Side-chain recognition between an antibody Fv and a YopX domain protein

The target was a YopX protein domain-containing protein from Eubacteriales Family XIII. Incertae Sedis.

Target sequence: MAIKKISLKIKKHEEPDAIVGAWLTQKDLKEIEASVGEFIYASIGWSGSKSCRAKILGILPESEAGTVGLTEDRIYEGNFKEGETCRVWKHTIWF

Starting heavy (HC) and light (LC) chain variable domains, each numbered sequentially: VH: EVQLQQSGAELVRAGSSVKMSCKASGYNFTFFYMNWVKQRPGQGLEWIGYIDPLDGVTKYNEKFKGKTTLTVDKSSSTAYMQLRSLTSEDSAVYFCARLDDEDDDYKFDYWGQGTTLTVSS VL: DIQMTQTTSSLSASLGDRVTISCRASQDVSNYLNWYQQKPDGTVKLLIYYASNLFSGVPSRFSGSGSGTDYSLTISNLEQEDIATYFCQQVKSSPATFGGGTKLEIK

A model of the two together, with the target as the first chain:
């Protein structure tokens, strides 16, 4: 089955002691067939130059529809800026 | 441009250990698993294992468990492979190769140039 | 372990020829089958993934086909730069395994 990918606007998410974290609305999690505790990819472009992986740590309220919350370390590693639109999809582990 | 630059050729004595490197550039190092592959003349190519640079988690081909340790240094975007208790059977060319698993297909899309290891008695 | 067999270890062909390289798996690999090119200088490049998908930048004269246990790489209109050894690889089951390689020479 083809991997479902969606476009979401990057927002910095501040949560005490959280790192490597992502937050999505319940609707968007359902769209990419992912759950809290699983990993996502987030990428701008297609060579991996602006990209990160993050663990889904929680759910955004539906008023945040169309956004992905990322911890600051993910925004830095991905070479992202808040407000940019990235592709987001579920990380499927090989073996 | 994605590049994997491996360390230079090694000549080492049997019974010792060696550690070789694979420096990645042109992409986000922690986004892709790094694999290692052994090539001996007449034996073809053998998958050794992978490391996830994000958290250091490894998976080994059972044949290489105990022989091989994979590590990474995220700050230098470098993967390492250590081989221990070297014998002549370890003489080979060793490649690092990046796993691309984006679309539920699993392929080694970029390879390093290889490191030649020669084990002397 | 899934064994991958390339029964032809070496072949010669002329420029402009069409050649087909075969790869057989010891059990179904469900199209989780890749093809790699290793040039004489040792460099390795991905050609085909998931049995038939052409990797970015690979000339369209390369194509892959097959299913189940039987897979093929076809090179149409052979060029000088196609002198290399070609390996299949299954990625269906751990450990990933490679065929023994097919060395292509041009007359």
């Amino acid at each position: 089955m083809a991997i479902k990918k969606i476009s979401l606007k990057i927002k910095k998410h501040e949560e005490p002691d959280a790192i490597v974290g992502a937050w999505l609305t319940q609707k968007d999690l359902k769209e990419i067939e992912a759950s809290v505790g699983e990993f996502i990819y987030a990428s701008i472009g297609w060579s991996g130059s602006k990209s990160c992986r993050a663990k889904i740590l929680g759910i955004l309220p539906e008023s945040e529809a169309g956004t992905v919350g990322l911890t600051e370390d993910r925004i830095y590693e991905g070479n992202f800026k808040e407000g940019e639109t990235c592709r987001v999809w579920k990380h499927t582990i090989w073996f | 441009e994605v590049q994997l630059q491996q360390s230079g050729a090694e000549l080492v004595r049997a019974g010792s250990s060696v550690k070789m490197s694979c420096k990645a550039s042109g992409y986000n190092f922690t986004f892709f698993y790094m694999n290692w592959v052994k090539q001996r003349p007449g034996q073809g190519l053998e998958w050794i294992g992978y490391i996830d640079p994000l958290d250091g988690v490894t998976k080994y081909n059972e044949k290489f468990k105990g022989k091989t340790t994979l590590t990474v240094d995220k700050s230098s975007s470098t993967a390492y492979m250590q081989l221990r208790s070297l014998t002549s059977e370890d003489s080979a060319v060793y490649f690092c190769a990046r796993l691309d698993d984006e679309d539920d297909d699993y392929k080694f899309d970029y390879w390093g140039q290889g490191t030649t290891l020669t084990v002397s008695s | 372990d899934i064994q991958m067999t390339q029964t032809t270890s070496s072949l010669s062909a002329s420029l402009g020829d069409r050649v087909t390289i075969s790869c057989r798996a010891s059990q179904d690999v469900s199209n989780y089958l890749n093809w790699y090119q290793q040039k004489p200088d040792g460099t390795v490049k991905l050609l085909i993934y998931y049995a038939s998908n052409l990797f970015s930048g690979v000339p369209s004269r390369f194509s892959g086909s097959g299913s189940g246990t039987d897979y093929s790489l076809t090179i149409s209109n052979l060029e000088q730069e196609d002198i290399a050894t070609y390996f299949c690889q299954q990625v269906k089951s751990s450990p990933a395994t490679f065929g023994g390689g097919t060395k292509l020479e041009i007359k």

All structures and effects reported here came from a computational model and remain predictions, untested by experiment.

The first design applied HC L99H to the starting antibody, which served as the initial template. This leucine in CDR-H3 had packed against target W94. The predicted effect was strongly negative. The model could not place the variant on the target with confidence, perhaps because a flat, polar imidazole was a poor substitute for leucine beside the tryptophan.

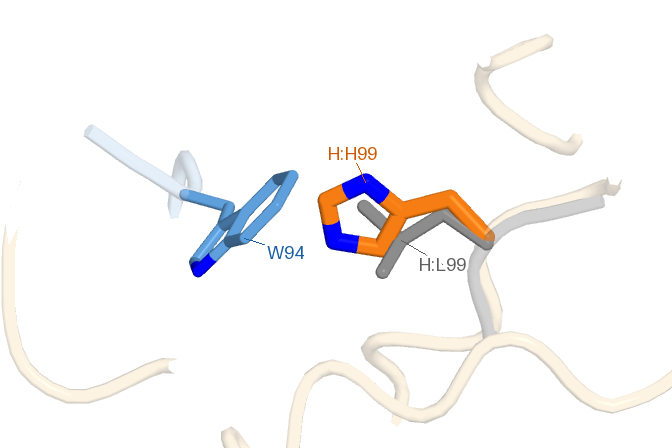
HC L99H overlaid on the template's pose near target W94, with the old side chain in gray, the new one in orange and target residues in blue. The close-ups each come from a single predicted structure, whose polar contacts are dashed; the text goes by what most predictions agree on, which may be fewer bonds.

Design 2 changed the same leucine, the neighbor of target W94, with HC L99V. The calculation heavily disfavored it, and no reliable complex emerged. Valine is nonpolar but shorter and branched next to the backbone, so the site seemed to require a particular shape as well as hydrophobicity.

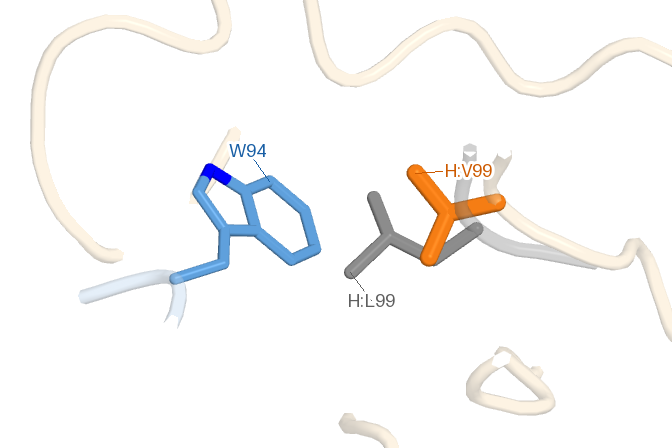
HC L99V beside target W94.

The edit in design 3 was LC S94N, at a CDR-L3 serine that lay against target F95. This design ranked lower than the template. Its binding geometry was uncertain, though the larger amide may have been hard to accommodate next to the phenyl ring.

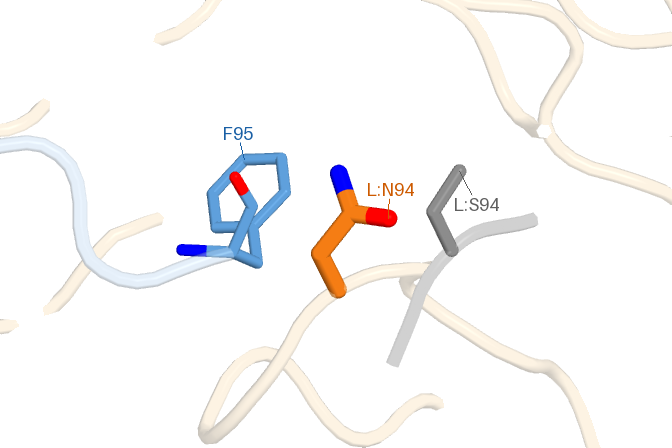
LC S94N beside target F95.

Design 4 combined HC N28S, HC D101Q and LC Y50R. In CDR-H1, HC N28 had hydrogen-bonded to the backbone of target G48 and S51 and rested on target E77. HC D101 in CDR-H3 had hydrogen-bonded to target Y41, while LC Y50 in CDR-L2 had no stable partner. The modelled interaction got stronger, and this design became the template.

HC S28 kept both backbone bonds and added a hydrogen bond to target E77. HC Q101 still bonded to target Y41, but also packed on it and reached the backbone of target T92. LC R50 made no lasting contact. Nearby, HC Y33 exchanged packing on target H91 for a hydrogen bond, HC F31 met target S43, and the backbone of HC T30 bonded to target E77. The richer polar network plausibly helped, but no single edit could be credited.

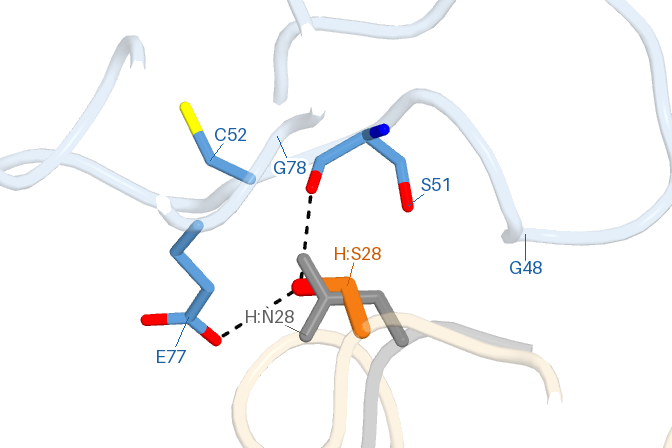
HC N28S among target G48, S51, C52, E77 and G78.

Design 5 introduced HC D104L in CDR-H3, where the aspartate had leaned on target I3. The edit was predicted to boost binding and was carried forward. Leucine packed on the same isoleucine, so the likely gain lay in matching one aliphatic side chain with another, instead of holding a carboxylate against a nonpolar surface.

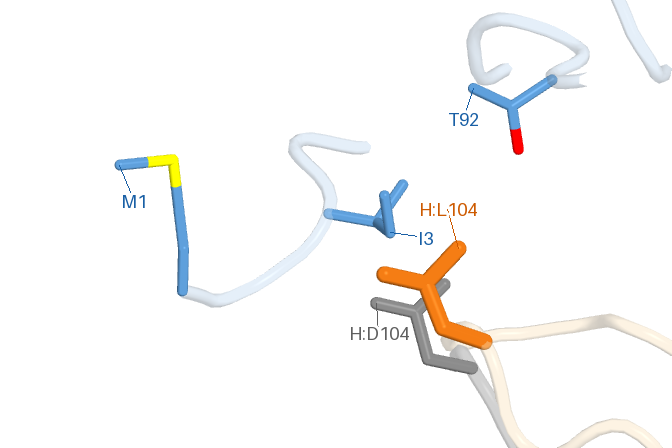
HC D104L near target M1, I3 and T92.

In design 6, HC Y106I replaced a CDR-H3 tyrosine that packed on target W94. The calculation disfavored the change. Isoleucine still touched the tryptophan, and HC Q101 even gained a hydrogen bond to that residue's backbone. The broad aromatic ring probably covered the indole better than a smaller side chain could.

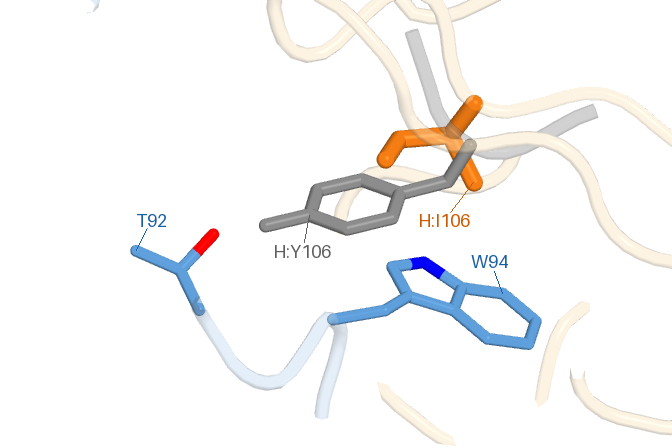
HC Y106I with target T92 and W94.

Design 7 carried HC G26Q, at a CDR-H1 glycine that only grazed target S49. It ranked higher and was adopted as the template. Glutamine remained just as marginal to the interface, so the contacts did not explain the gain.

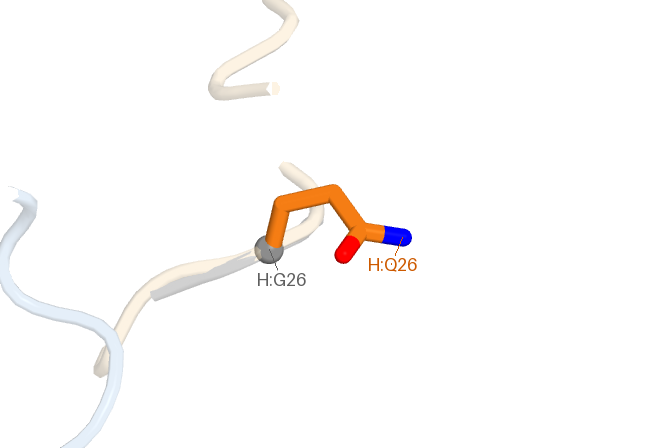
HC G26Q, with no target residue close enough to be drawn.

Design 8 tested HC L99I at the CDR-H3 leucine lying against target W94. The edit was predicted to diminish binding sharply. No dependable pose was found. Because isoleucine and leucine are isomers of similar size and hydrophobicity, the result suggested that even the position of the branch mattered.

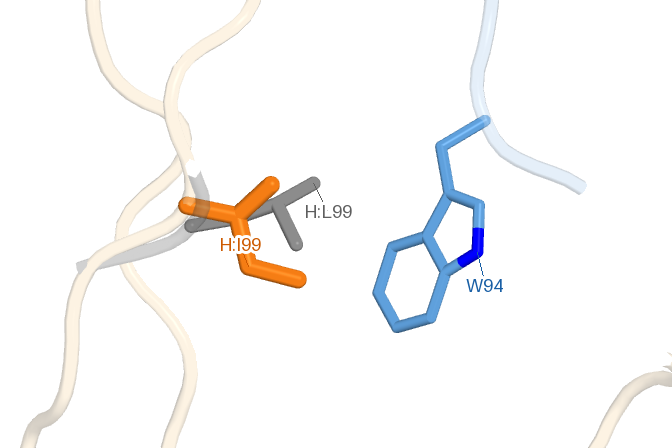
HC L99I superimposed on the template's pose beside target W94.

Design 9 brought together HC Y33F, HC L54D and HC D103T. HC Y33 in CDR-H1 had hydrogen-bonded to target H91 and packed on target W94. HC L54 in CDR-H2 had rested on target F39 and R53, and HC D103 in CDR-H3 had formed a salt bridge with target K5. The design ranked far lower, and the model settled on no trustworthy arrangement. The edits removed a hydroxyl, put a charge at a nonpolar contact and took away an ion-pairing group, any of which could have been costly.

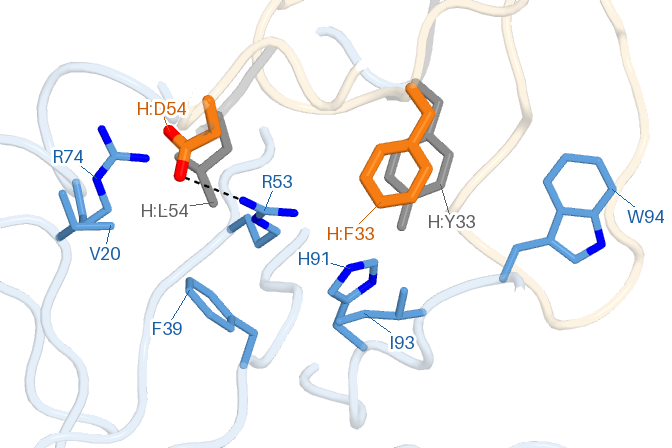
HC Y33F and HC L54D with target V20, F39, R53, R74, H91, I93 and W94.

In design 10, HC L99Y put an aromatic ring in place of the leucine that contacted target W94. The modelled interaction became much weaker. Tyrosine did pack on the tryptophan, but HC Y33 and the framework residue HC W47 lost their contacts with it, and HC E102 no longer packed on target K5. The bulkier ring apparently disturbed its surroundings, again pointing to a site closely fitted to leucine.

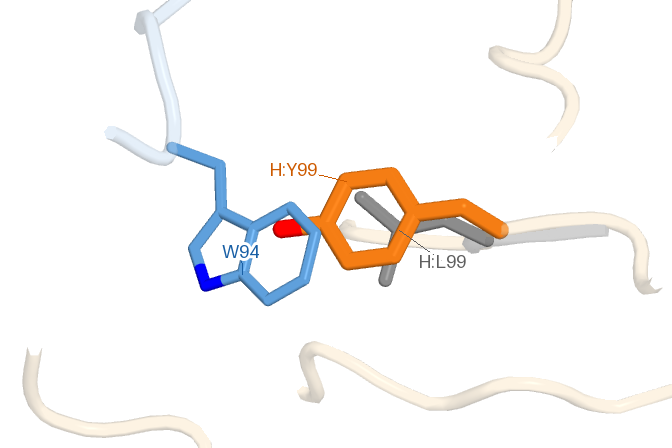
HC L99Y beside target W94.

Design 11 comprised HC F31R, HC N35Y and HC Y50W. HC F31 in CDR-H1 had nestled among target Y41, S43, S51, C52 and W89, while HC N35 only brushed target W94. HC Y50 in CDR-H2 had packed on that tryptophan and hydrogen-bonded to its backbone. The calculation strongly disfavored the combination and left its placement unresolved. A charge in the phenylalanine's niche or crowding around the tryptophan could have been responsible, but the effects were not separable.

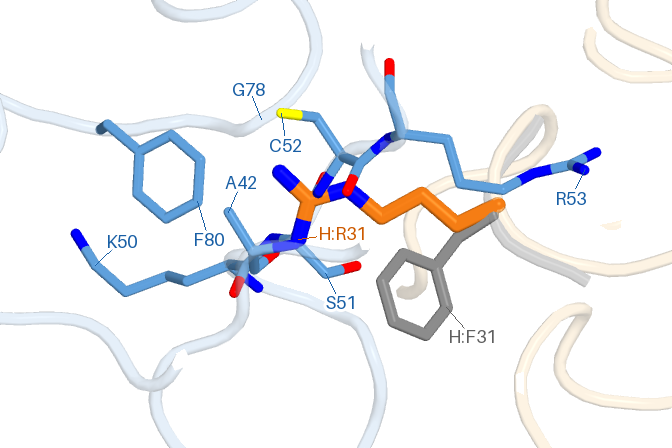
HC F31R laid onto the template's pose among target A42, K50, S51, C52, R53, G78 and F80.

The edits in design 12 were HC Y33M, HC L54Y and LC S93N. HC Y33 had engaged target H91 and W94, HC L54 had lain on target F39 and R53, and LC S93 in CDR-L3 had skimmed target F95. The predicted effect was markedly negative. HC Y54 and LC N93 kept their predecessors' partners, but HC M33 held no stable contact. Also lost were the backbone bond from HC T30 to target R53, and the packing of HC F31 on target S43 and of HC E102 on target K5. Removing the tyrosine was a plausible cause, although the other edits may have contributed.

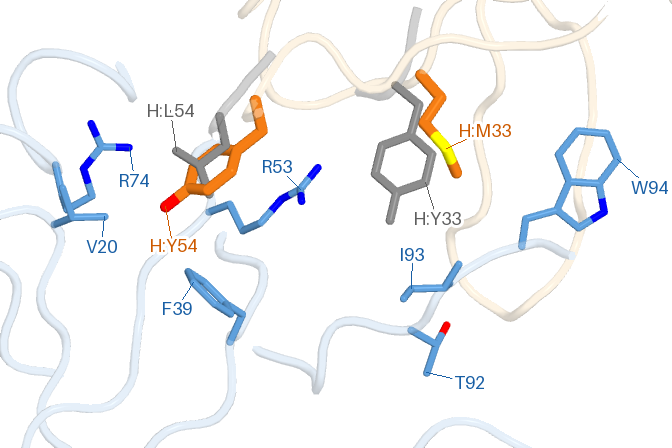
HC L54Y and HC Y33M with target V20, F39, R53, R74, T92, I93 and W94.

Design 13 made the single edit HC Y33I, at the tyrosine that bridged target H91 and W94. The modelled interaction got weaker. Isoleucine maintained neither contact, and HC W47 also came away from target W94. Tyrosine probably suited this position because it offered both a packing surface and a hydrogen-bonding tip.

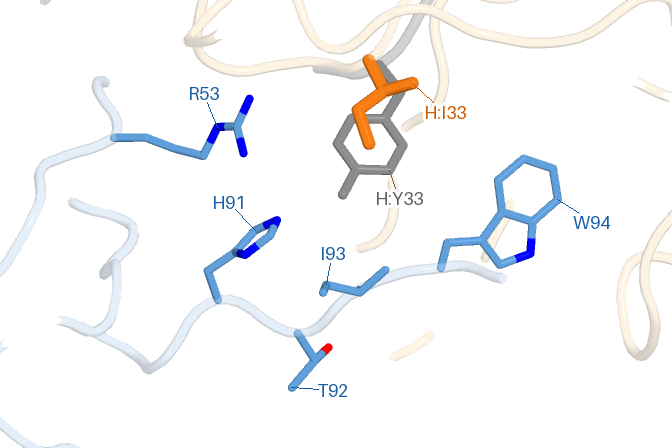
HC Y33I near target R53, H91, T92, I93 and W94.

Design 14 joined HC Y33D, HC D103E and LC S93N. The original residues had contacted target H91 and W94, paired with target K5, and lightly touched target F95, respectively. These edits were predicted to diminish binding greatly. The complex could not be modelled with confidence. A short, charged aspartate was unlikely to do the tyrosine's work, but its share of the loss remained unknown.

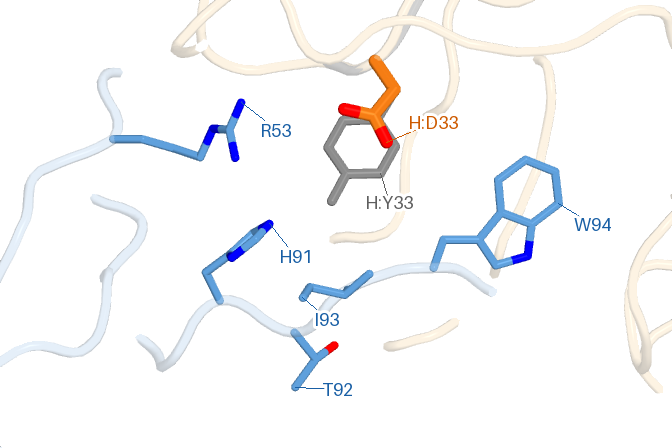
HC Y33D overlaid on the template's pose near target R53, H91, T92, I93 and W94.

In design 15, HC Q101L replaced the glutamine that packed on target Y41 and hydrogen-bonded to both it and the backbone of target T92. The design ranked far below the template. Leucine packed on target W94 instead, while HC Y33 lost its contact with that residue. Since aspartate and glutamine had both bonded to target Y41, the position appeared to need a polar group, for which extra nonpolar contact did not compensate.

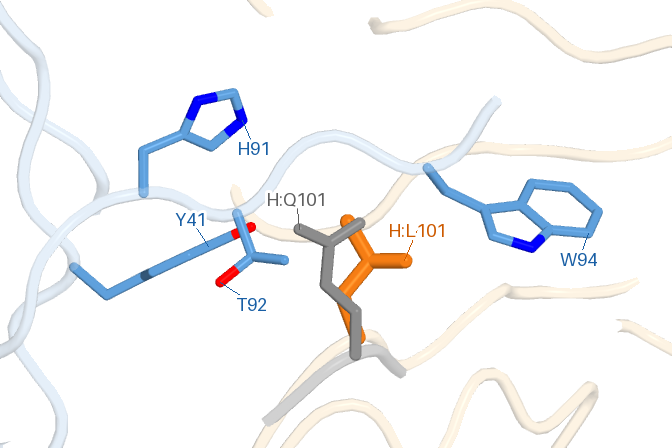
HC Q101L with target Y41, H91, T92 and W94.

Design 16 contained HC K59T, HC Y106N and LC V91A. HC K59 in CDR-H2 had been at the fringe of target F95, while HC Y106 and the CDR-L3 residue LC V91 had both packed on target W94. The predicted effect was strongly negative. HC N106 touched and hydrogen-bonded to the tryptophan, but LC A91 scarcely reached it and HC T59 had no regular partner. HC Y33 shifted its packing from target W94 to R53, HC W47 left target F95, and HC Q101 lost its bond to target Y41. Together, the smaller side chains probably loosened the enclosure around the tryptophan.

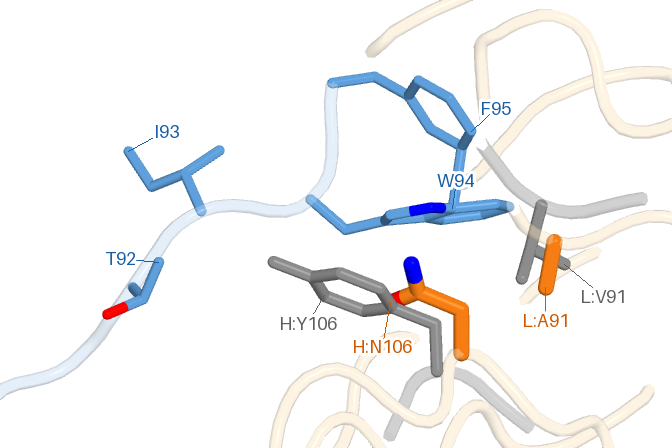
HC Y106N and LC V91A with target T92, I93, W94 and F95.

The best design overall was design 7, which carried HC G26Q, HC N28S, HC D101Q, HC D104L and LC Y50R. It ranked far higher than the starting antibody, and its interface was predicted with confidence.

Final sequence: VH: EVQLQQSGAELVRAGSSVKMSCKASQYSFTFFYMNWVKQRPGQGLEWIGYIDPLDGVTKYNEKFKGKTTLTVDKSSSTAYMQLRSLTSEDSAVYFCARLDQEDLDYKFDYWGQGTTLTVSS VL: DIQMTQTTSSLSASLGDRVTISCRASQDVSNYLNWYQQKPDGTVKLLIYRASNLFSGVPSRFSGSGSGTDYSLTISNLEQEDIATYFCQQVKSSPATFGGGTKLEIK

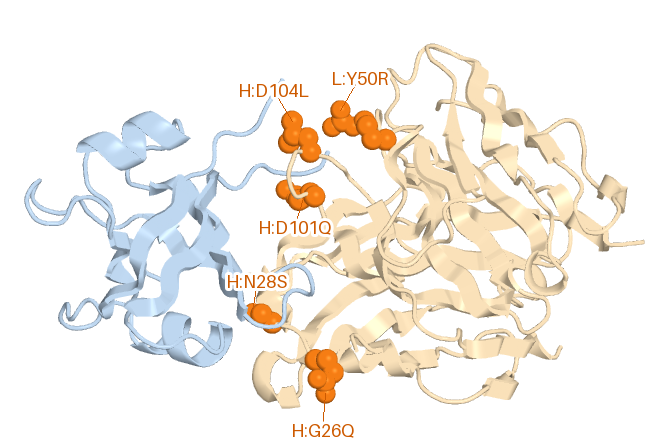
The final complex, with the target in pale blue, the binder in pale orange and the side chains that differ from the start as orange spheres.

The predictions favored, above all, a close-fitting enclosure for the target's terminal W94 and F95. HC L99 tolerated none of the four replacements tried, and tyrosine outperformed isoleucine at both HC 33 and HC 106. HC W47, HC Y50, HC F108, LC V91 and LC A96 completed the lining, with serine preferred to asparagine at LC 94.

Around this core, the calculation favored a hydrogen-bonding side chain at HC 101, facing target Y41 and T92, and a nonpolar one at HC 104, facing target I3. The best model also retained HC F31 against the target's strands, HC L54 on target F39 and R53, and backbone bonds from HC S28 to target G48 and S51. HC D52, HC E102 and HC D103 supplied acidic partners for target R53, R87 and K5, although none of these supporting contacts was tested alone. The changes to avoid, according to the model, were reshaping or shrinking the side chains around target W94 and trading a matched hydrogen bond for hydrophobic contact alone.